Engineer: The target is a nucleotidyl transferase domain-containing protein from Gammaproteobacteria.

Target sequence: MRAIILVGGLGTRLQSVVPDLPKPMAPIRGKPFLAYLVDYLKLQGITSILFPVHHLREKIQDYFQDSYAGLSIDYVVETEPLGTGGAIVNALAYLPAHTAPVFVLNGDTFVKLNYRAMYAQAEKQQAPFTMALRLVQECSRYGKAIVENDRIIGFREKGGGGPGLINSGIYLIRPQVFSSFTLPKQFSIEHDFLFPYAAALRPLAFITQDYFIDIGIPEDYARAQAELCIEVGEVSEK

Starting minibinder: QSLYDFSDDNMFLIYLILMKYLEEYGKLNLDDFLEFAKKYLDEGLYEDFKDYIENEVEDEDDFLRRIREYFIAFMNQ

Co-folded model of the target and the binder:
Amino acid sequence: MRAIILVGGLGTRLQSVVPDLPKPMAPIRGKPFLAYLVDYLKLQGITSILFPVHHLREKIQDYFQDSYAGLSIDYVVETEPLGTGGAIVNALAYLPAHTAPVFVLNGDTFVKLNYRAMYAQAEKQQAPFTMALRLVQECSRYGKAIVENDRIIGFREKGGGGPGLINSGIYLIRPQVFSSFTLPKQFSIEHDFLFPYAAALRPLAFITQDYFIDIGIPEDYARAQAELCIEVGEVSEK
Amino acid sequence: QSLYDFSDDNMFLIYLILMKYLEEYGKLNLDDFLEFAKKYLDEGLYEDFKDYIENEVEDEDDFLRRIREYFIAFMNQ
């Protein structure tokens, strides 16, 4: 199985105040968060990773090089801002036509997802686009997915409160899925694609309550210092 | 006494708290930031960070400059 891991910068509007750091490279017990994520993907059967990057000498590229822990590591250099959707489409265009479904995920979040089960369900349903959804108890600050018969038919705006299904940022995508849509070069995967086209796309819902870390949240980053090594099953390597 | 006396893990935690603070309040006030950070830092780290701010940092601009310098150096390793 293949994965594209989005490692693009966040919080750029604050860059004049503090530098925009690659959060995926934030240390967890001295090891990059992204390395724990990649180690878990290896255990889940991922063998090839593609990183969209803005610069060839990024800290991510220095750490993983062209191979890491037996995984093949490749990079797609982005010469202009593409947004999350543009980055995905550009990275998928690097792959051969009719490539098997490719996982797409963010490098600053960890879900202890069963990737094999998600892949098997998507293949069984012949779904060209599958989304892992997190069941959460309070989603007033998030958009909720609307699901009918295991398919996402739309999203509700934030502010509703109570339990709901939220986007995990983990997708399984057949590369050709975007060819049925007219999309700008730079776009958001959520705001410019998923939200307006959910009814036409009907993504397959893969629902989880698995362990979750968002290292952009200070409580999660602190909690990961004790938890992430155990959840991934890693012995600390230095 | 410098930011290099803190571990990289602790410096990233402080960075994340600072980013969260600035997104919520827009402008840095060191006393308000220390109170905000207290709920995310363990007692030992909080006291060490508080001592650093009170003894080594002149004002908000000086703190932000020190943070930028630390992470520029980190990125160039």

Analyst: Every structure and binding outcome here comes from computation rather than experiment.

Engineer: Does K20Y improve the binder's fit to the target?

Analyst: No, predicted binding worsens. Lysine and tyrosine at this first-helix position both rest against target P218. The ring gains no new partner, and the contacts leave the loss unexplained.

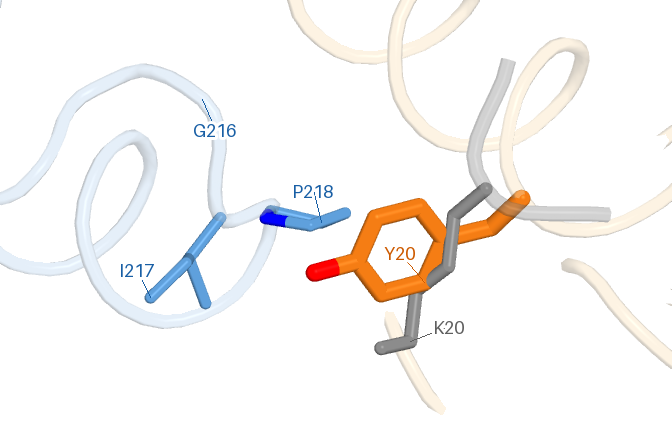
K20Y near target P218, with the old side chain gray, the new one orange and target residues blue. Throughout, dashed lines are the polar contacts of just the one model drawn; the text goes by what most predictions agree on, which may be fewer bonds.

Engineer: What's F12M likely to do to binding?

Analyst: Likely diminish it. Methionine, also in the first helix, touches the same target residues as phenylalanine: L21, A26, P27 and Y221. In this sequence, a flexible chain may fill that hydrophobic patch less well than a ring.

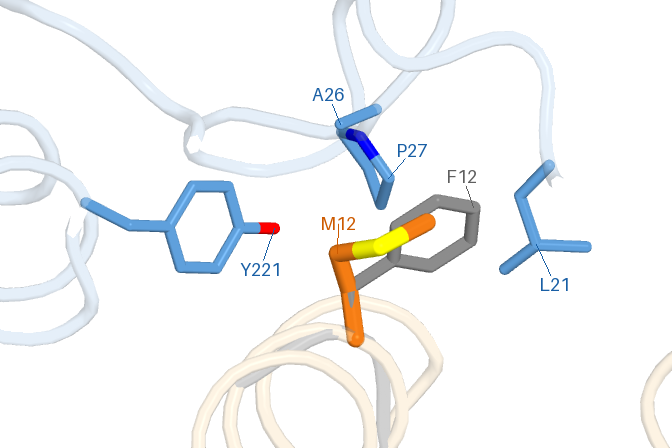
F12M among target L21, A26, P27 and Y221.

Engineer: Is L16K expected to keep, gain or lose binding?

Analyst: It's likely to lose a great deal. Binder L16, one turn further along, lies against target K23, G216 and Y221. With lysine, no reliable bound arrangement emerges. Burying a positive charge near the target's own lysine is a plausible cause.

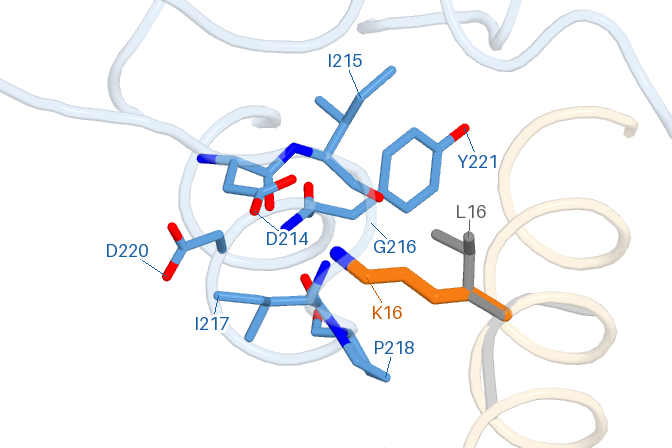
L16K, overlaid on the earlier design's pose, near target I215, G216 and Y221.

Engineer: Does L13Y+L16V+E23D improve the interface?

Analyst: No, modelled binding worsens. Binder Y13 keeps leucine's contacts with target P218, Y221 and A222. The smaller V16 loses target K23 and Y221, touching G216, I217 and P218 instead. Binder D23 has no lasting contact, and D9 loses its hydrogen bond to the backbone of target R29. No single change can be blamed.

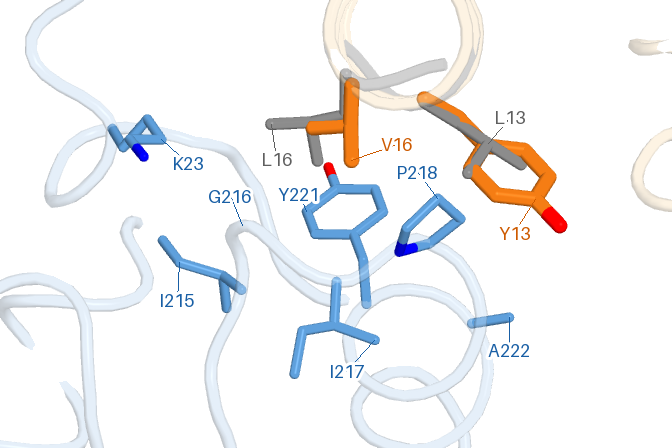
L16V and L13Y near target K23, G216, P218, Y221 and A222.

Engineer: What should M19D do to binding?

Analyst: Likely enhance it. Methionine at this first-helix position leans on target L14 and V18. Aspartate keeps L14 and hydrogen-bonds to the backbone of target R13, suggesting that a short polar group suits this loop. Binder Y15 and L18 also pick up target L14, although Y15 and R68 lose contacts with target P19. M19D joins the parent sequence.

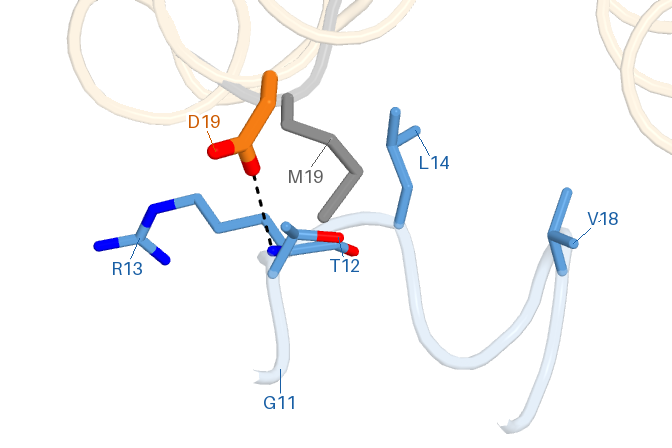
M19D beside target T12, R13, L14 and V18.

Engineer: Would I67V keep, gain or lose binding?

Analyst: It's likely to keep it. Isoleucine in the fourth helix only grazes target V17 and V18, and valine still grazes V18, so trimming it probably removes little. The parent sequence retains I67.

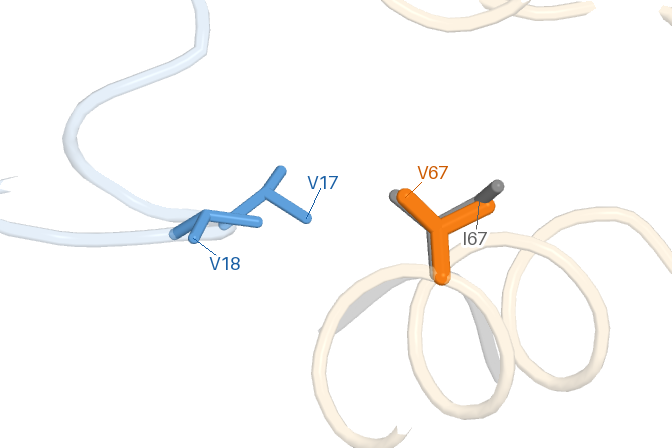
I67V near target V17 and V18.

Engineer: Does E23D alone improve complementarity?

Analyst: No, predicted binding is essentially unchanged. Binder E23 already lies against target R13. Aspartate adds a salt bridge to it, but water may compete for that pairing. E23 stays.

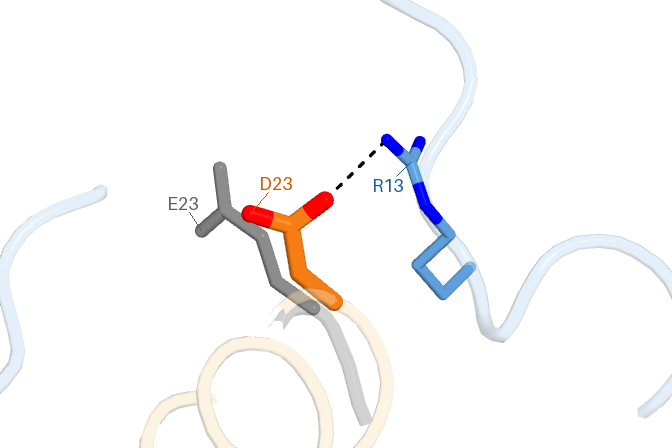
E23D beside target R13.

Engineer: What's Y15H+I17P+L64M likely to do?

Analyst: Likely diminish binding sharply, with no dependable placement on the target. In the parent sequence, Y15 covers target L14, V18 and L21, I17 touches target P218, and fourth-helix L64 touches target V17. Proline could disrupt the first helix, and histidine offers less hydrophobic surface, but their effects aren't separated.

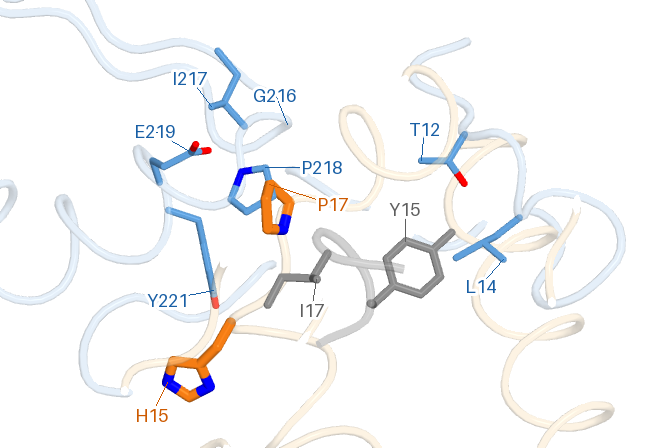
Y15H and I17P, overlaid on the earlier design's pose, near target T12, L14 and P218.

Engineer: Is F12W expected to keep, gain or lose binding?

Analyst: Likely to keep it. Tryptophan preserves all of phenylalanine's contacts and also reaches target K23. The patch seems to accept a larger ring without rewarding it, so F12 stays.

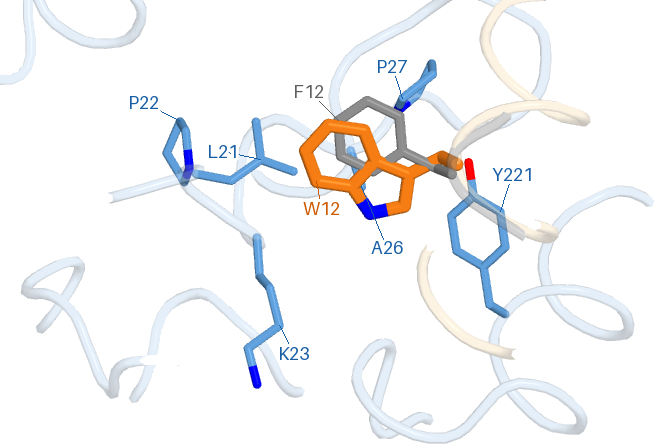
F12W among target L21, K23, A26, P27 and Y221.

Engineer: Does L22M improve the fit?

Analyst: No, computed binding is about the same. Either hydrophobic side chain reaches from the first helix to target L14, apparently doing the same job. The parent sequence keeps leucine.

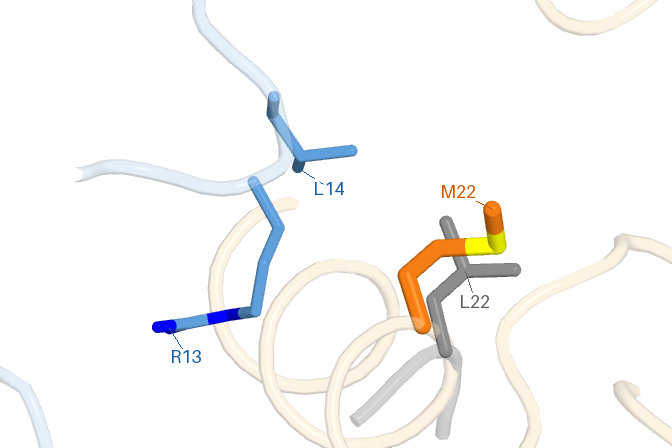
L22M beside target R13 and L14.

Engineer: How is L16A+Y40D+R68M likely to affect binding?

Analyst: It's likely to weaken it greatly. Binder A16 loses target I215, G216 and Y221, keeping only P218. In the second helix, D40 puts a negative charge near target E219, where tyrosine packs in the parent sequence. In the fourth, M68 still touches target V17 but lacks arginine's hydrogen bond to its backbone. Any of these could hurt, despite a new salt bridge from binder K20 to target E219.

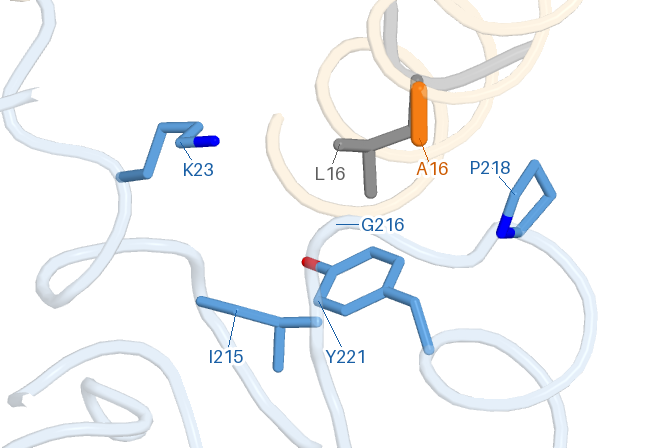
L16A near target I215, G216, P218 and Y221.

Engineer: Would F12M+Y15F+D19E keep, gain or lose binding?

Analyst: It's likely to keep it. Binder M12 and F15 preserve their positions' hydrophobic contacts. Binder E19 gives up the backbone hydrogen bond to target R13 but forms a salt bridge with target K23, while binder E23 pairs with target R13. These gains may offset the cost F12M shows alone. The parent sequence stands.

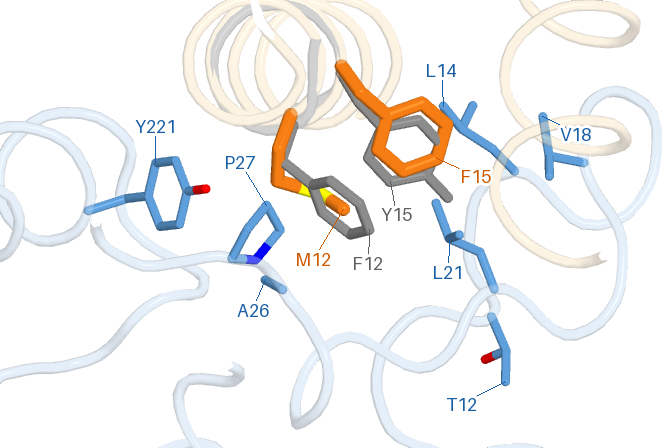
F12M and Y15F near target L14, V18, L21, P27 and Y221.

Engineer: Does F12I+L64I+R68L improve the interface?

Analyst: No, predicted binding is far worse, and no convincing complex forms. The variant removes the binder's ring at 12 and alters both residues holding target V17, including the arginine that bonds to its backbone. Weakening two sites together may be too much, though the individual costs are unknown.

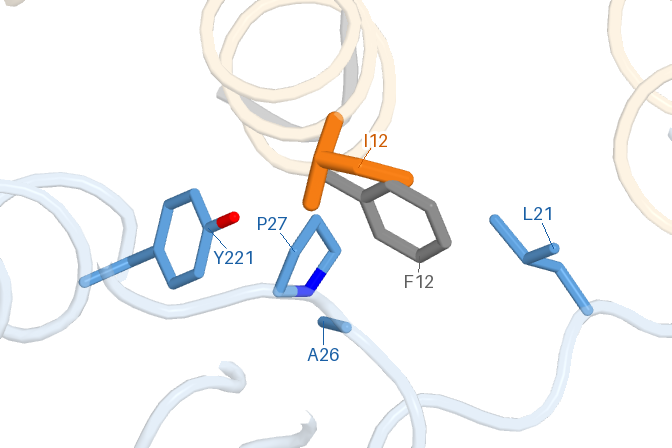
F12I near target L21, A26, P27 and Y221.

Engineer: What's L16F likely to do to binding?

Analyst: Likely enhance it. Leucine touches target I215, G216, P218 and Y221. Phenylalanine gives up P218 but reaches target K23 and A26, spanning two stretches of the target's chain. A large hydrophobic group seems to fill this space better, consistent with the losses in variants carrying lysine, valine or alanine here. L16F enters the parent sequence.

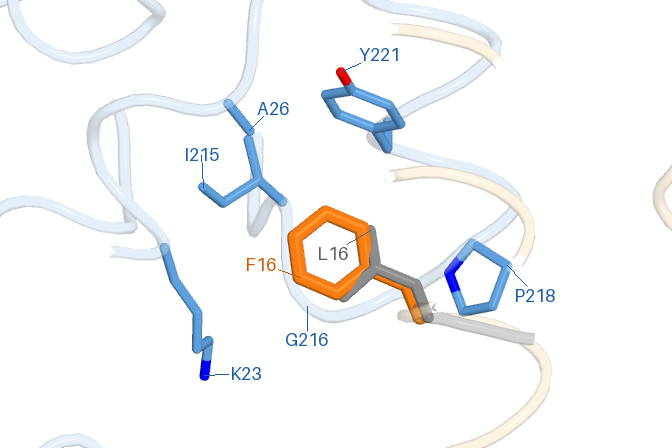
L16F among target K23, A26, I215, G216 and Y221.

Engineer: With F16 in place, would E23D keep, gain or lose binding?

Analyst: Likely keep it. Glutamate now only brushes target R13, while aspartate forms a salt bridge with it. Again the pairing brings no clear benefit, and binder E23 remains.

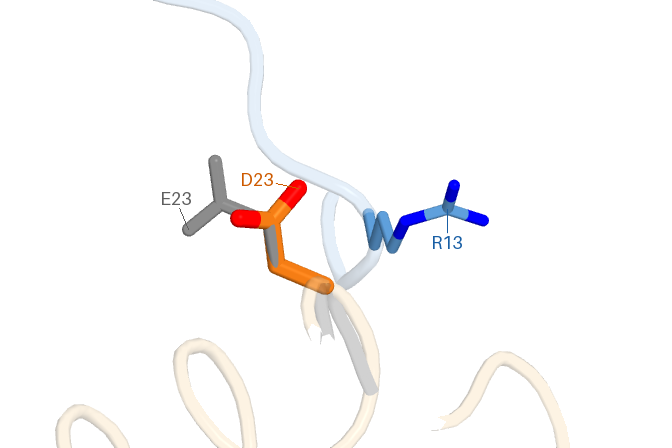
E23D next to target R13.

Engineer: Does D9A+I17V+F74W improve complementarity?

Analyst: Yes, predicted binding improves. Binder D9 rests on target P27, whereas alanine just skims P27, Y221 and Q225. Binder V17 keeps isoleucine's contact with target P218. In the fourth helix, W74 retains phenylalanine's packing and backbone hydrogen bond with target K59, and adds target L21, P22 and M25. That wider coverage could explain the gain, but no variant isolates it. All three changes carry forward.

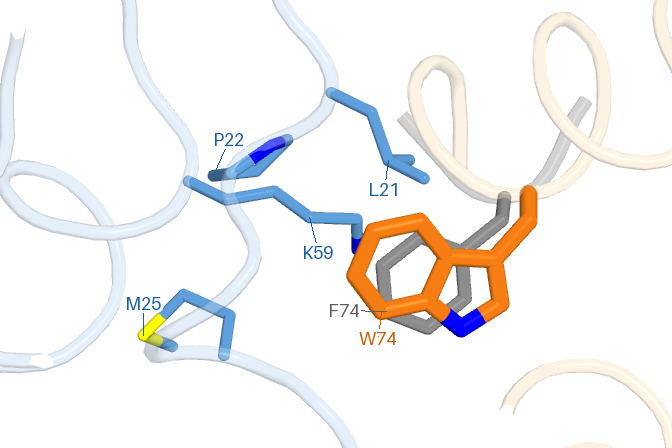
F74W against target L21, P22, M25 and K59.

Engineer: Which design comes out best overall?

Analyst: The one carrying D9A+L16F+I17V+M19D+F74W. It is predicted to bind far better than the start, with a confidently modelled interface.

Its sequence is: QSLYDFSDANMFLIYFVLDKYLEEYGKLNLDDFLEFAKKYLDEGLYEDFKDYIENEVEDEDDFLRRIREYFIAWMNQ

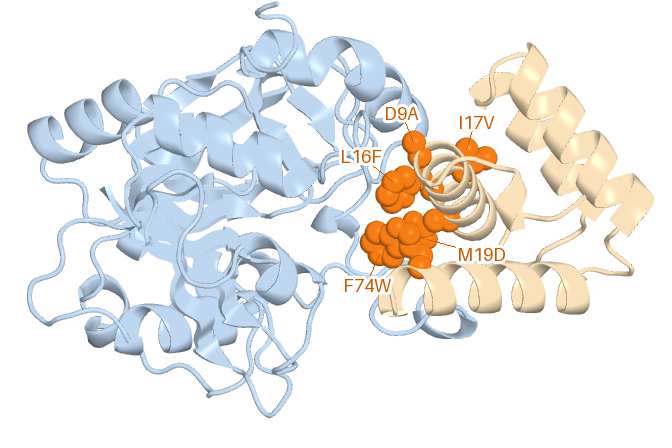
The final complex, with the target pale blue, the binder pale orange and side chains that differ from the start as orange spheres.

Engineer: What does this target want from a binder?

Analyst: The predictions favor a first helix with an aromatic core: phenylalanine or tryptophan at 12 against target L21, A26, P27 and Y221, and phenylalanine at 16 reaching target K23, I215 and G216. Binder Y15 covers target L14, V18 and L21, and phenylalanine appears tolerable there. At binder position 19, aspartate bonding to the target's R13 backbone is favored over methionine.

Around that core, binder L13, V17 and Y40 lie against target P218. From the fourth helix, L64 and R68 hold target V17, while F71, W74 and M75 cover target L21. Support for these comes only from contacts or combined changes.

The predictions argue against lysine at binder position 16 and tyrosine at 20. More tentatively, they disfavor small residues at 16, non-aromatic ones at 12, proline in the first helix, an acid facing target E219 and losing binder R68. Conservative swaps at binder positions 22, 23 and 67 offer little predicted gain, even when they add a salt bridge.